# Mutating a minibinder against an MD-2-related lipid-recognition protein

The target was an MD-2-related lipid-recognition domain-containing protein from Mortierellaceae.

Target sequence: MSFISGQIVPSPNAAGASHIGPNSRIEIHLNDVSLQDAPSTLLAEGIVITGPSSQLSFPIPFCLTYDHHRVEERFSYSISVRVTDLSPTKKDQLTWITTTRCSVLNCGNPKSDINVTVDPIVGDQ

Starting binder sequence: DIIDILRKQGIDVTEEDISDIPEEALENFIFAVKRVPTEDGKIKEKLYALKDGELVERFSRIR

In silico complex, binder last:
């Protein structure tokens, strides 16, 4: 087993955001993204859930565990993040996502101290 | 109820998994789940409770 780690940070356009609030689900995926026209393959998943009285301030640290024997040196890997508001009024509304590929592991890409940038979802335009 | 919230998110937690956590402390907890798919089609799953910067493993199972 091996680890990949870093922190989730808000994009420059949302630099005023300080935290992910209560009743949130943060999904962190390590994916094999080598195939253009096929779904990505999940190597590791982290799910973080804040309770009704807790929150997480940016930068939000993460650490995923993955099986390094499943990593092939010629393949491409990335981290994606999605945040969902679980409150009764928002009921599974997406609030943050990664919008740019965060390349990791192979081809000179990092395994640690990775900044994963998330963008806010603006729903009322 | 935190157990119901976790189950709705696909995290199969029993009362035994959190029985040593006082009910008044549960609302301040942050829960983390790590899942690692294995080559044989099973999933290694670990549940952690995070409070005040400390991760405490609550269960580990293969599904």
């Amino acid at each position: 087993m091996s680890f990949i780690s870093g922190q989730i940070v808000p994009s420059p356009n949302a630099a005023g955001a300080s935290h992910i609030g209560p009743n949130s689900r943060i999904e962190i995926h390590l994916n094999d993204v080598s195939l253009q026209d096929a779904p990505s393959t999940l190597l590791a998943e982290g799910i973080v859930i804040t309770g009704p009285s807790s929150q997480l301030s940016f930068p939000i640290p993460f650490c995923l565990t993955y099986d390094h024997h499943r990593v092939e040196e010629r393949f491409s890997y990335s981290i994606s993040v999605r945040v969902t508001d679980l409150s009764p009024t928002k009921k599974d509304q997406l609030t943050w996502i990664t919008t740019t590929r965060c390349s990791v592991l192979n081809c000179g890409n990092p395994k640690s101290d990775i900044n994963v940038t998330v963008d806010p979802i603006v729903g009322d335009q | 109820d935190i157990i119901d919230i976790l189950r709705k998110q696909g995290i199969d937690v029993t009362e035994e998994d959190i029985s040593d956590i006082p009910e008044e402390a549960l609302e301040n907890f942050i829960f983390a789940v790590k899942r690692v798919p294995t080559e044989d089609g099973k999933i290694k799953e670990k549940l952690y409770a995070l409070k005040d910067g400390e991760l405490v493993e609550r269960f580990s199972r293969i599904r």

Every structure and binding outcome described here was computed, and none was measured by experiment.

## Step 1: E27D

Glu27, in the binder's second helix, lay against target Pro52 and hydrogen-bonded to target Ser53, both between backbones and through its side chain. With E27D, the predicted association was favored over the starting design, and this variant became the baseline.

Asp27 kept the packing and the backbone bond but gave up the side-chain bond. The shorter acid may have suited the local geometry, though the contacts did not explain the gain.

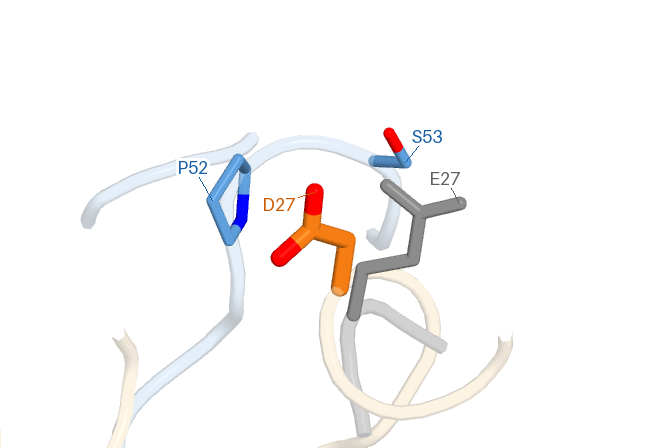
E27D beside target Pro52 and Ser53, with the old side chain in gray, the new one in orange and target residues in blue. The close-ups each come from a single predicted structure, whose polar contacts are dashed; the text follows the consensus of the predictions, so the two can differ.

## Step 2: Q9F, F29H, V33M

Gln9, in the binder's first helix, hydrogen-bonded to target Arg25 and touched target Leu86. The backbone of binder loop residue Phe29 bonded to target Gly51 and Ser54, while Val33, in the binder's first strand, paired with target Ile47. The triple mutant was predicted to underperform the baseline by a wide margin.

It could not be placed reliably on the target. Phenylalanine cannot make glutamine's side-chain hydrogen bond, but any of the mutations could have been responsible.

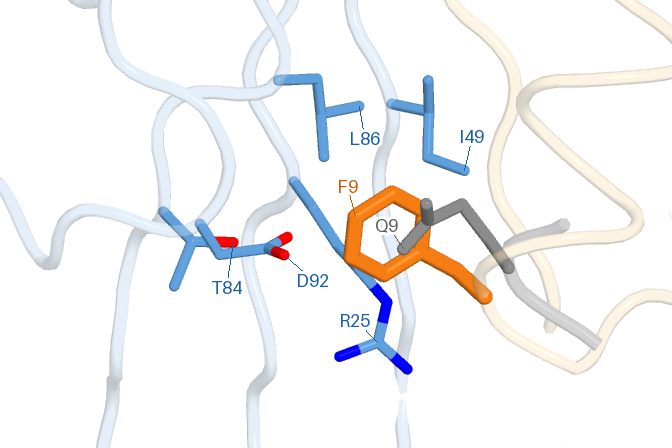
Q9F with target Arg25, Ile49 and Leu86.

## Step 3: F29G

This mutation removed the ring of binder Phe29, whose bonds to target Gly51 and Ser54 used only its backbone. The prediction amounted to a large loss for binding.

No dependable bound arrangement emerged. Glycine can form the same backbone bonds, so the likely cost was a more flexible loop that no longer held them in position.

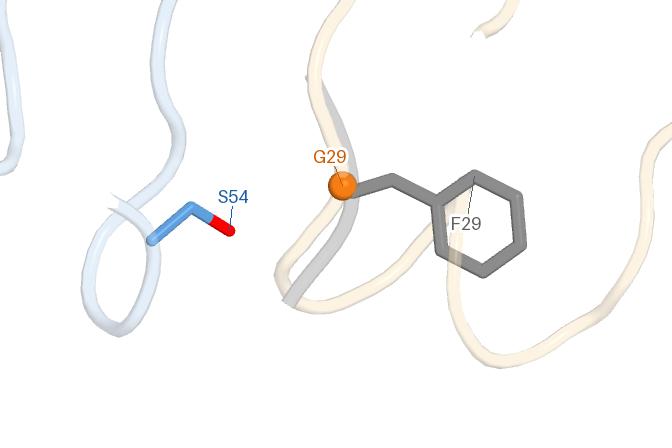
F29G next to target Ser54.

## Step 4: Q9Y, P37I

Binder Gln9 contacted target Arg25 and Leu86, and Pro37, late in the binder's first strand, made a backbone hydrogen bond to target Arg70. Modelling the pair suggested poorer binding than the baseline.

Tyr9 still touched target Leu86 but lost Arg25. Ile37 kept the backbone bond, added another to target Leu43, and packed against target Leu42, Leu43 and Arg70. Binder Glu39 gained a backbone bond to target Asp67, but binder Leu6, Asp27 and Ile30 lost their packing on target Ile49, Pro52 and Thr50, respectively. The losses apparently outweighed the additions.

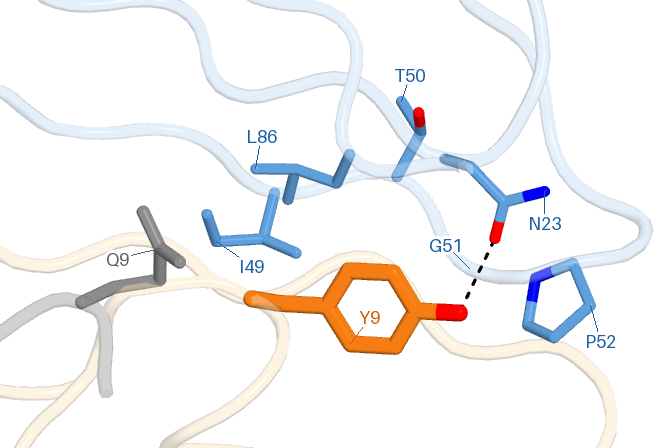
Q9Y near target Ile49, Pro52 and Leu86, with the old binder overlaid on the new pose.

## Step 5: L6R, V36A

Leu6, in the binder's first helix, rested on target Ile49, and binder strand residue Val36 sat against target Met1, Thr65 and Tyr66. The calculation placed this variant far below the baseline.

Its position on the target was uncertain. Putting a charge against isoleucine and shrinking a well-packed valine could each have cost hydrophobic contact.

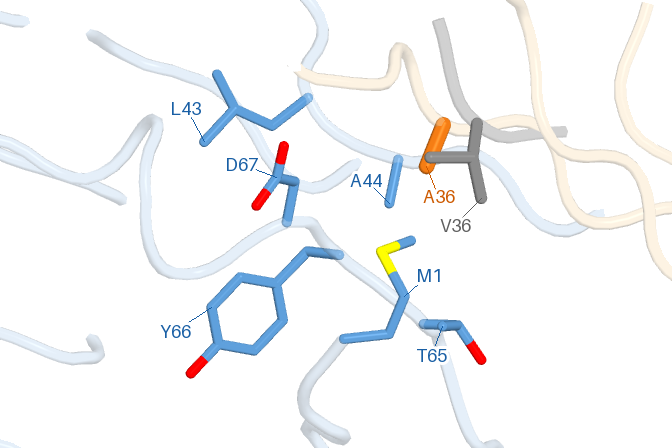
V36A among target Met1, Thr65 and Tyr66.

## Step 6: P37I

Next came P37I alone, at the binder position whose backbone bonded to target Arg70. It left predicted binding about the same and was not kept.

Ile37 packed against target Leu42 and Leu43 and paired with the Leu43 backbone, plausibly using the amide hydrogen that proline lacks. Binder Glu39 again bonded to target Asp67. Why these additions brought no gain was unclear, but the result pointed to Q9Y as the liability in step 4.

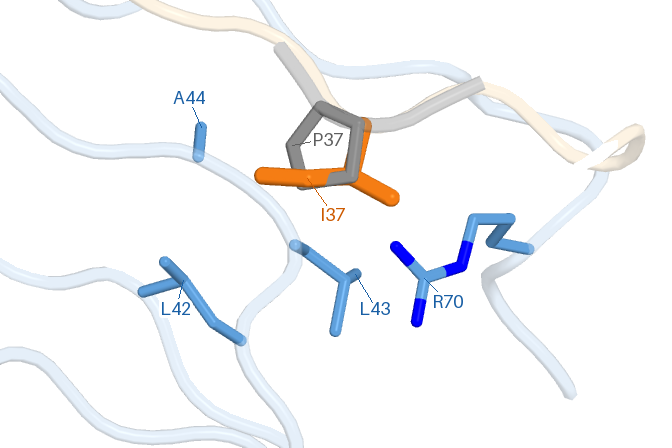
P37I with target Leu42, Leu43 and Arg70.

## Step 7: Q9M, D27Y, F29L

Binder Gln9 hydrogen-bonded to target Arg25, while binder Asp27 and Phe29 held the target loop from Gly51 to Ser54. For the binder carrying these mutations, the modelled association was strongly disfavored relative to the baseline.

No trustworthy complex was obtained. Losing the polar group at position 9 or the ring at 29 would fit earlier results, but neither was separated from the added bulk at 27.

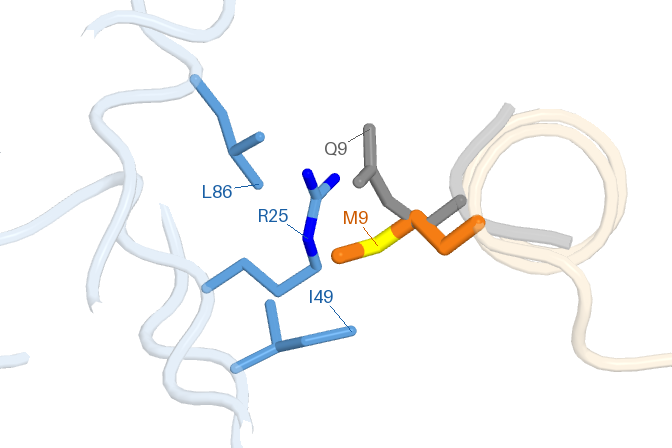
Q9M facing target Arg25, Ile49 and Leu86.

## Step 8: L6F, N28D, F31V

Target Ile49 met both the side chain of binder Leu6 and the backbone of binder strand residue Phe31. Asn28, in the binder's second helix, only grazed target Ser53 and Ser54. The variant performed far worse than the baseline in the prediction.

It found no clear placement. Changing the size of two hydrophobic residues may have disturbed packing between helix and strand, although the new charge could also have mattered.

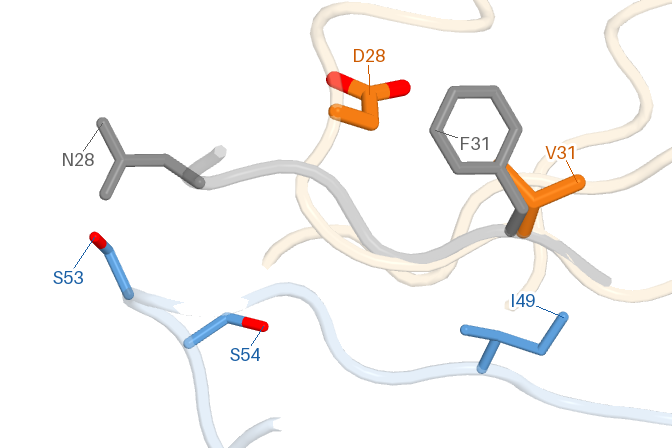
F31V and N28D with target Ile49, Ser53 and Ser54.

## Step 9: N28L, R35E

Binder Asn28 lightly touched target Ser53 and Ser54. Arg35, in the binder's first strand, engaged target Glu45 through backbone pairing, packing and a salt bridge. As computed, the two mutations were a major loss for binding.

The binding mode was unresolved. R35E replaced an attractive charge pair with two acids, a plausible cause that was never tested apart from N28L.

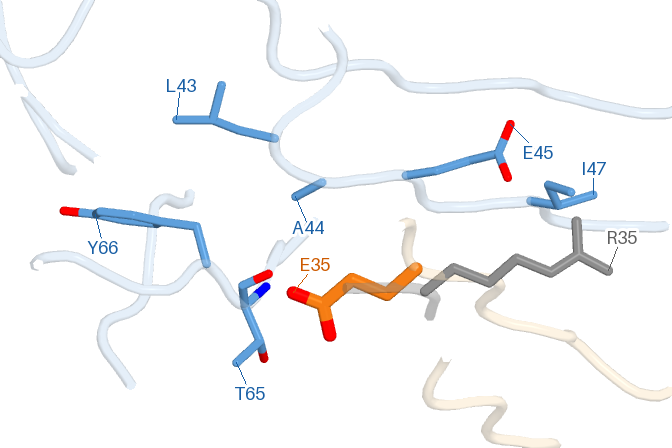
R35E near target Glu45 and Ile47, with the variant overlaid on the earlier design's pose.

## Step 10: D27P, F31L, V33L

Binder Asp27, Phe31 and Val33 made backbone hydrogen bonds with target Ser53, Ile49 and Ile47, respectively. Modelling their replacements suggested much poorer binding.

There was no reliable structure to inspect. Proline restricts the backbone and leucine favors strands less than valine does, so the run of backbone bonds may have been distorted.

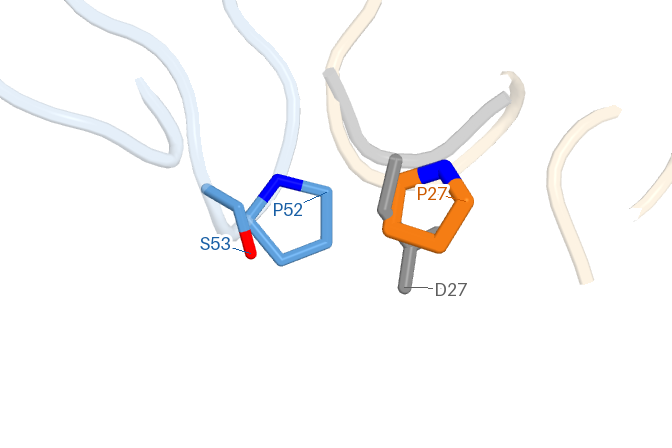
D27P beside target Pro52 and Ser53.

## Step 11: F29Y

This mutation added a hydroxyl to binder Phe29, whose backbone bonded to target Gly51 and Ser54. The prediction placed it above the baseline, and it was carried forward alongside E27D.

Tyr29 made the same bonds, so the contacts offered no explanation. Perhaps the ring continued to support the loop while the hydroxyl better suited exposure to water.

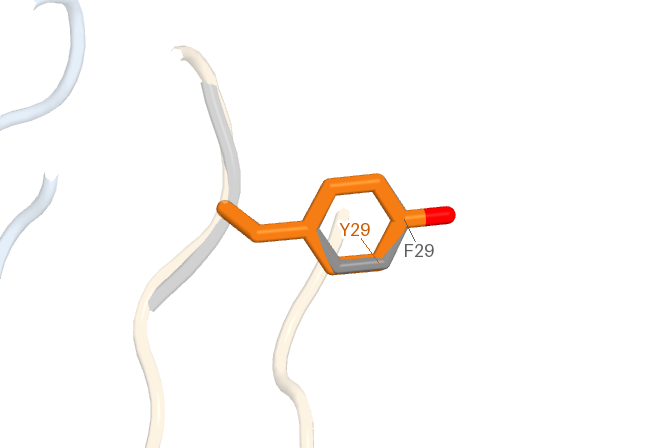
F29Y, with no target residue near enough to be drawn.

## Step 12: P37I

P37I returned on the updated baseline, where binder Pro37 still bonded through its backbone to target Arg70. It made no appreciable difference to expected binding and was not retained.

Ile37 touched target Leu42 and Arg70 and paired with target Leu43, while binder Glu39 gained contacts with target Asp67 and His69. Once again, extra contacts were not enough.

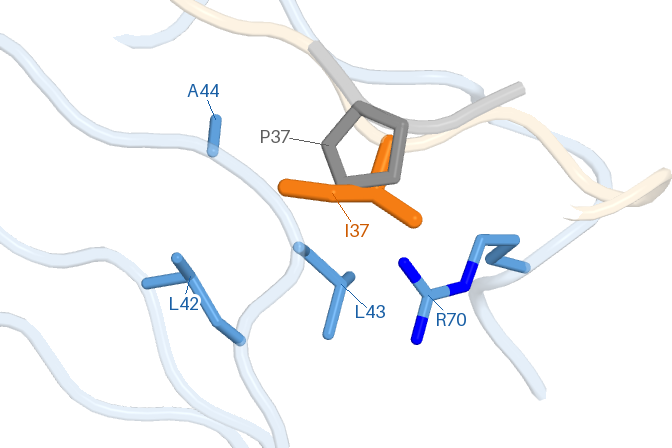
P37I alongside target Leu42, Leu43, Ala44 and Arg70.

## Step 13: Q9Y, D27E, Y29L

Binder Gln9 contacted target Arg25, Ile49 and Leu86, and binder Asp27 and Tyr29 lined the target's Gly51 to Ser54 loop. With these mutations, the computed association was heavily disfavored against the baseline.

No convincing docked arrangement resulted. The variant undid both accepted mutations and repeated the suspect Q9Y, so several costs probably combined.

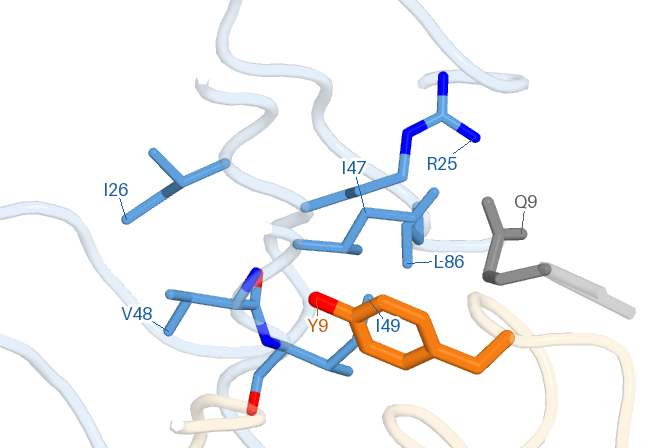
Q9Y near target Arg25, Ile49 and Leu86, with the variant superimposed on the earlier design's pose.

## Step 14: A32L, P37I, E39P

In the binder's first strand, Ala32 brushed target Ile47 and Val48, and Pro37 bonded to target Arg70. Binder loop residue Glu39 also touched Arg70 but lay near the like charge of target Asp67. The variant was predicted to outperform the baseline, and all three mutations were kept.

Leu32 still made only slight contact. Ile37 packed against target Leu42, Leu43 and Arg70 and paired with the Leu43 backbone. Pro39 rested on target Asp67 and Arg70, and binder Val36 also reached Asp67. Since P37I alone had been neutral, the gain probably needed another of the mutations. Proline at 39 may have relieved repulsion and stiffened the loop, but its effect was not isolated.

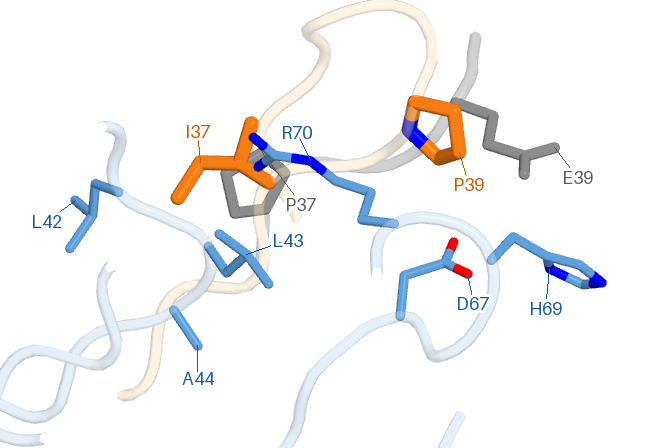
P37I and E39P with target Leu42, Leu43, Asp67 and Arg70.

## Step 15: L32V, K34T

Along the binder's first strand, Leu32 skimmed target Ile47 and Val48, and Lys34 hydrogen-bonded to the backbone of target Cys63. The pair came out as a gain for predicted binding and entered the baseline.

Val32 packed against target Val48, and binder Pro39 gained contact with target His69. Thr34 lost the Cys63 bond and only grazed target Glu45. Both new residues are beta-branched and favor strands, so together they may have steadied the pairing with the target.

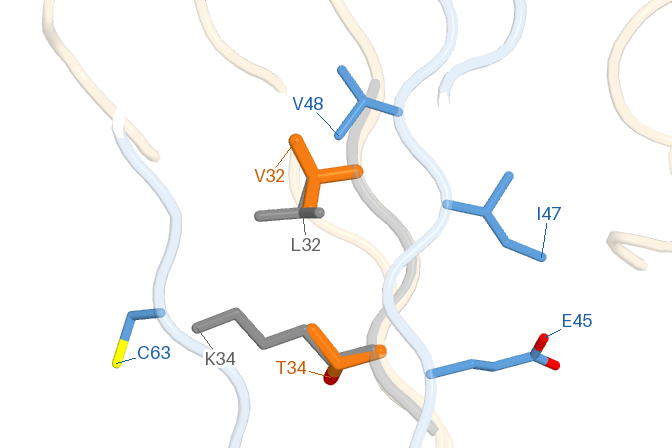
L32V and K34T with target Glu45, Ile47, Val48 and Cys63.

## Step 16: I5V, I21V, T38M

Ile5, in the binder's first helix, scarcely reached target Ile49, and binder loop residue Ile21 had no lasting target contact. Thr38, ending the binder's first strand, brushed target Asp67 and Arg70. The calculation suggested much poorer binding for this variant.

Neither valine made stable target contact. Met38 packed against target Met1, and binder Pro39 lost target His69. These modest changes hardly explained the drop, which might have reflected looser packing within the binder.

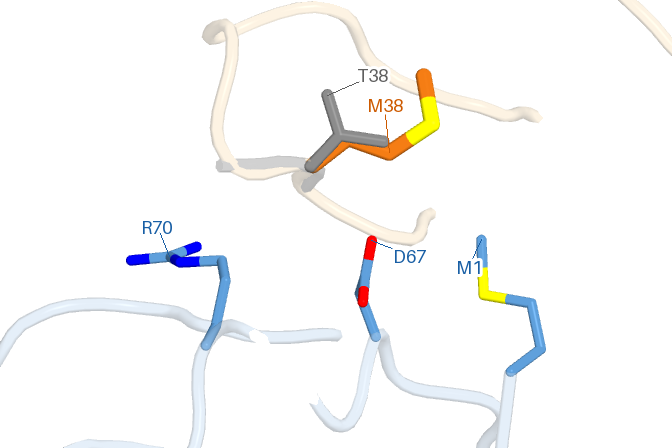
T38M with target Met1, Asp67 and Arg70.

## Step 17: L6F

This mutation enlarged binder Leu6, which lay against target Ile49. Modelling put it far below the baseline.

Phe6 still touched Ile49, but binder Gln9 lost its packing against target Ile49 and Leu86. The larger ring probably displaced that neighbor or shifted the helix.

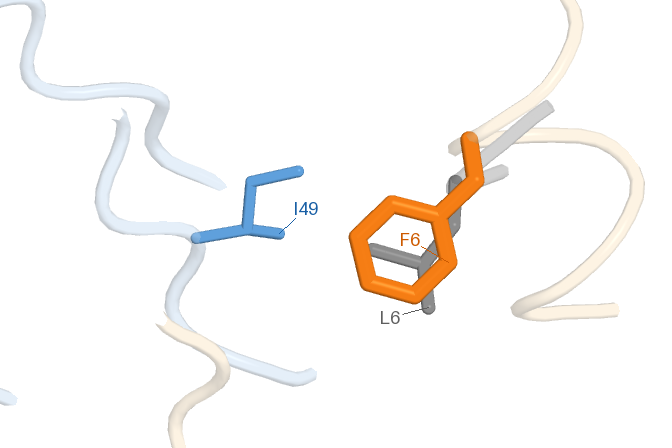
L6F against target Ile49.

## Step 18: D40S

Next was D40S, at a binder loop position with no persistent target contact. It did not noticeably change predicted binding, and the baseline stayed.

Ser40 made no lasting contact either, which suggested that this charge mattered little to the interface.

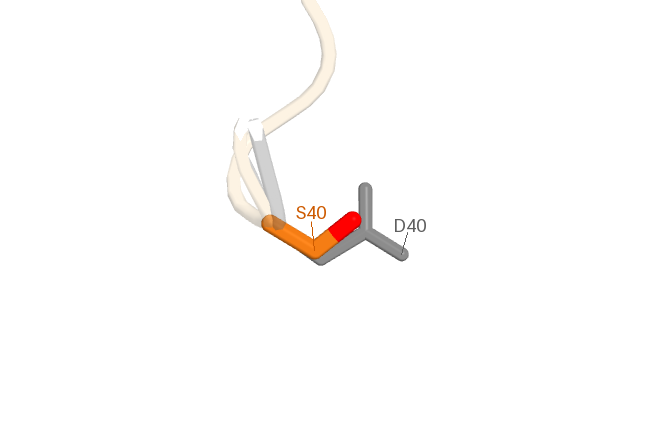
D40S, with no target residue close enough to appear.

## Step 19: T38M, K44L

Binder Thr38 lightly touched target Asp67 and Arg70, and Lys44, in the binder's second strand, lay against target Met1. The variant was predicted to perform like the baseline and was not adopted.

Met38 packed against target Met1 while Leu44 largely withdrew from it, possibly an even trade. Binder Pro39 again lost target His69. Tolerance of T38M here cast suspicion on I5V or I21V in step 16, although K44L might have compensated for it.

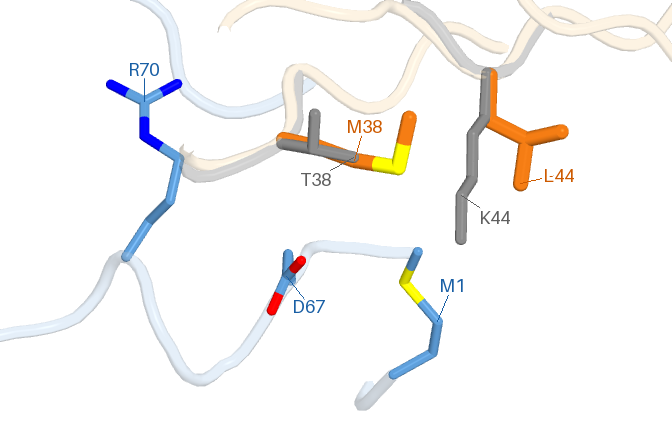
T38M and K44L with target Met1, Asp67 and Arg70.

## The final design

The best design came from step 15 and differed from the start by E27D, F29Y, A32V, K34T, P37I and E39P. It was predicted to bind far better than the starting binder, with a confidently modelled interface.

Final binder sequence: DIIDILRKQGIDVTEEDISDIPEEALDNYIFVVTRVITPDGKIKEKLYALKDGELVERFSRIR

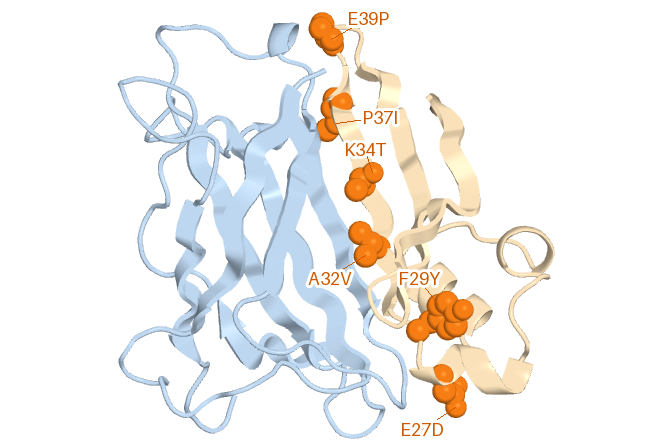
The whole final complex, with the target in pale blue, the binder in pale orange and side chains that differ from the start as orange spheres.

## What the predictions favored

The predictions favored a binder strand paired along the target, with the backbones of binder Phe31, Val33, Arg35 and Ile37 bonded to target Ile49, Ile47, Glu45 and Leu43. Beta-branched residues at binder positions 32 and 34 did well together. Hydrophobic Ile30 and Val36 on the binder packed around target Leu56 and Tyr66, respectively, and positively charged Arg35 complemented target Glu45.

At one end of the strand, the target's Gly51 to Ser54 loop was best served by a short acid at binder position 27 and tyrosine at 29. At the other, isoleucine at 37 and an uncharged proline at 39, accepted as part of a combination, covered target Leu42, Leu43, Asp67 and Arg70. In the first helix, the models preferred leucine at 6 against target Ile49 and a hydrogen-bonding glutamine at 9 toward target Arg25.

The clearest things to avoid in the binder were glycine at 29, phenylalanine at 6 and probably tyrosine at 9. An acid at 35 and smaller hydrophobic residues at 5, 21, 31 or 36 were also suspect, though each was tried only alongside other mutations.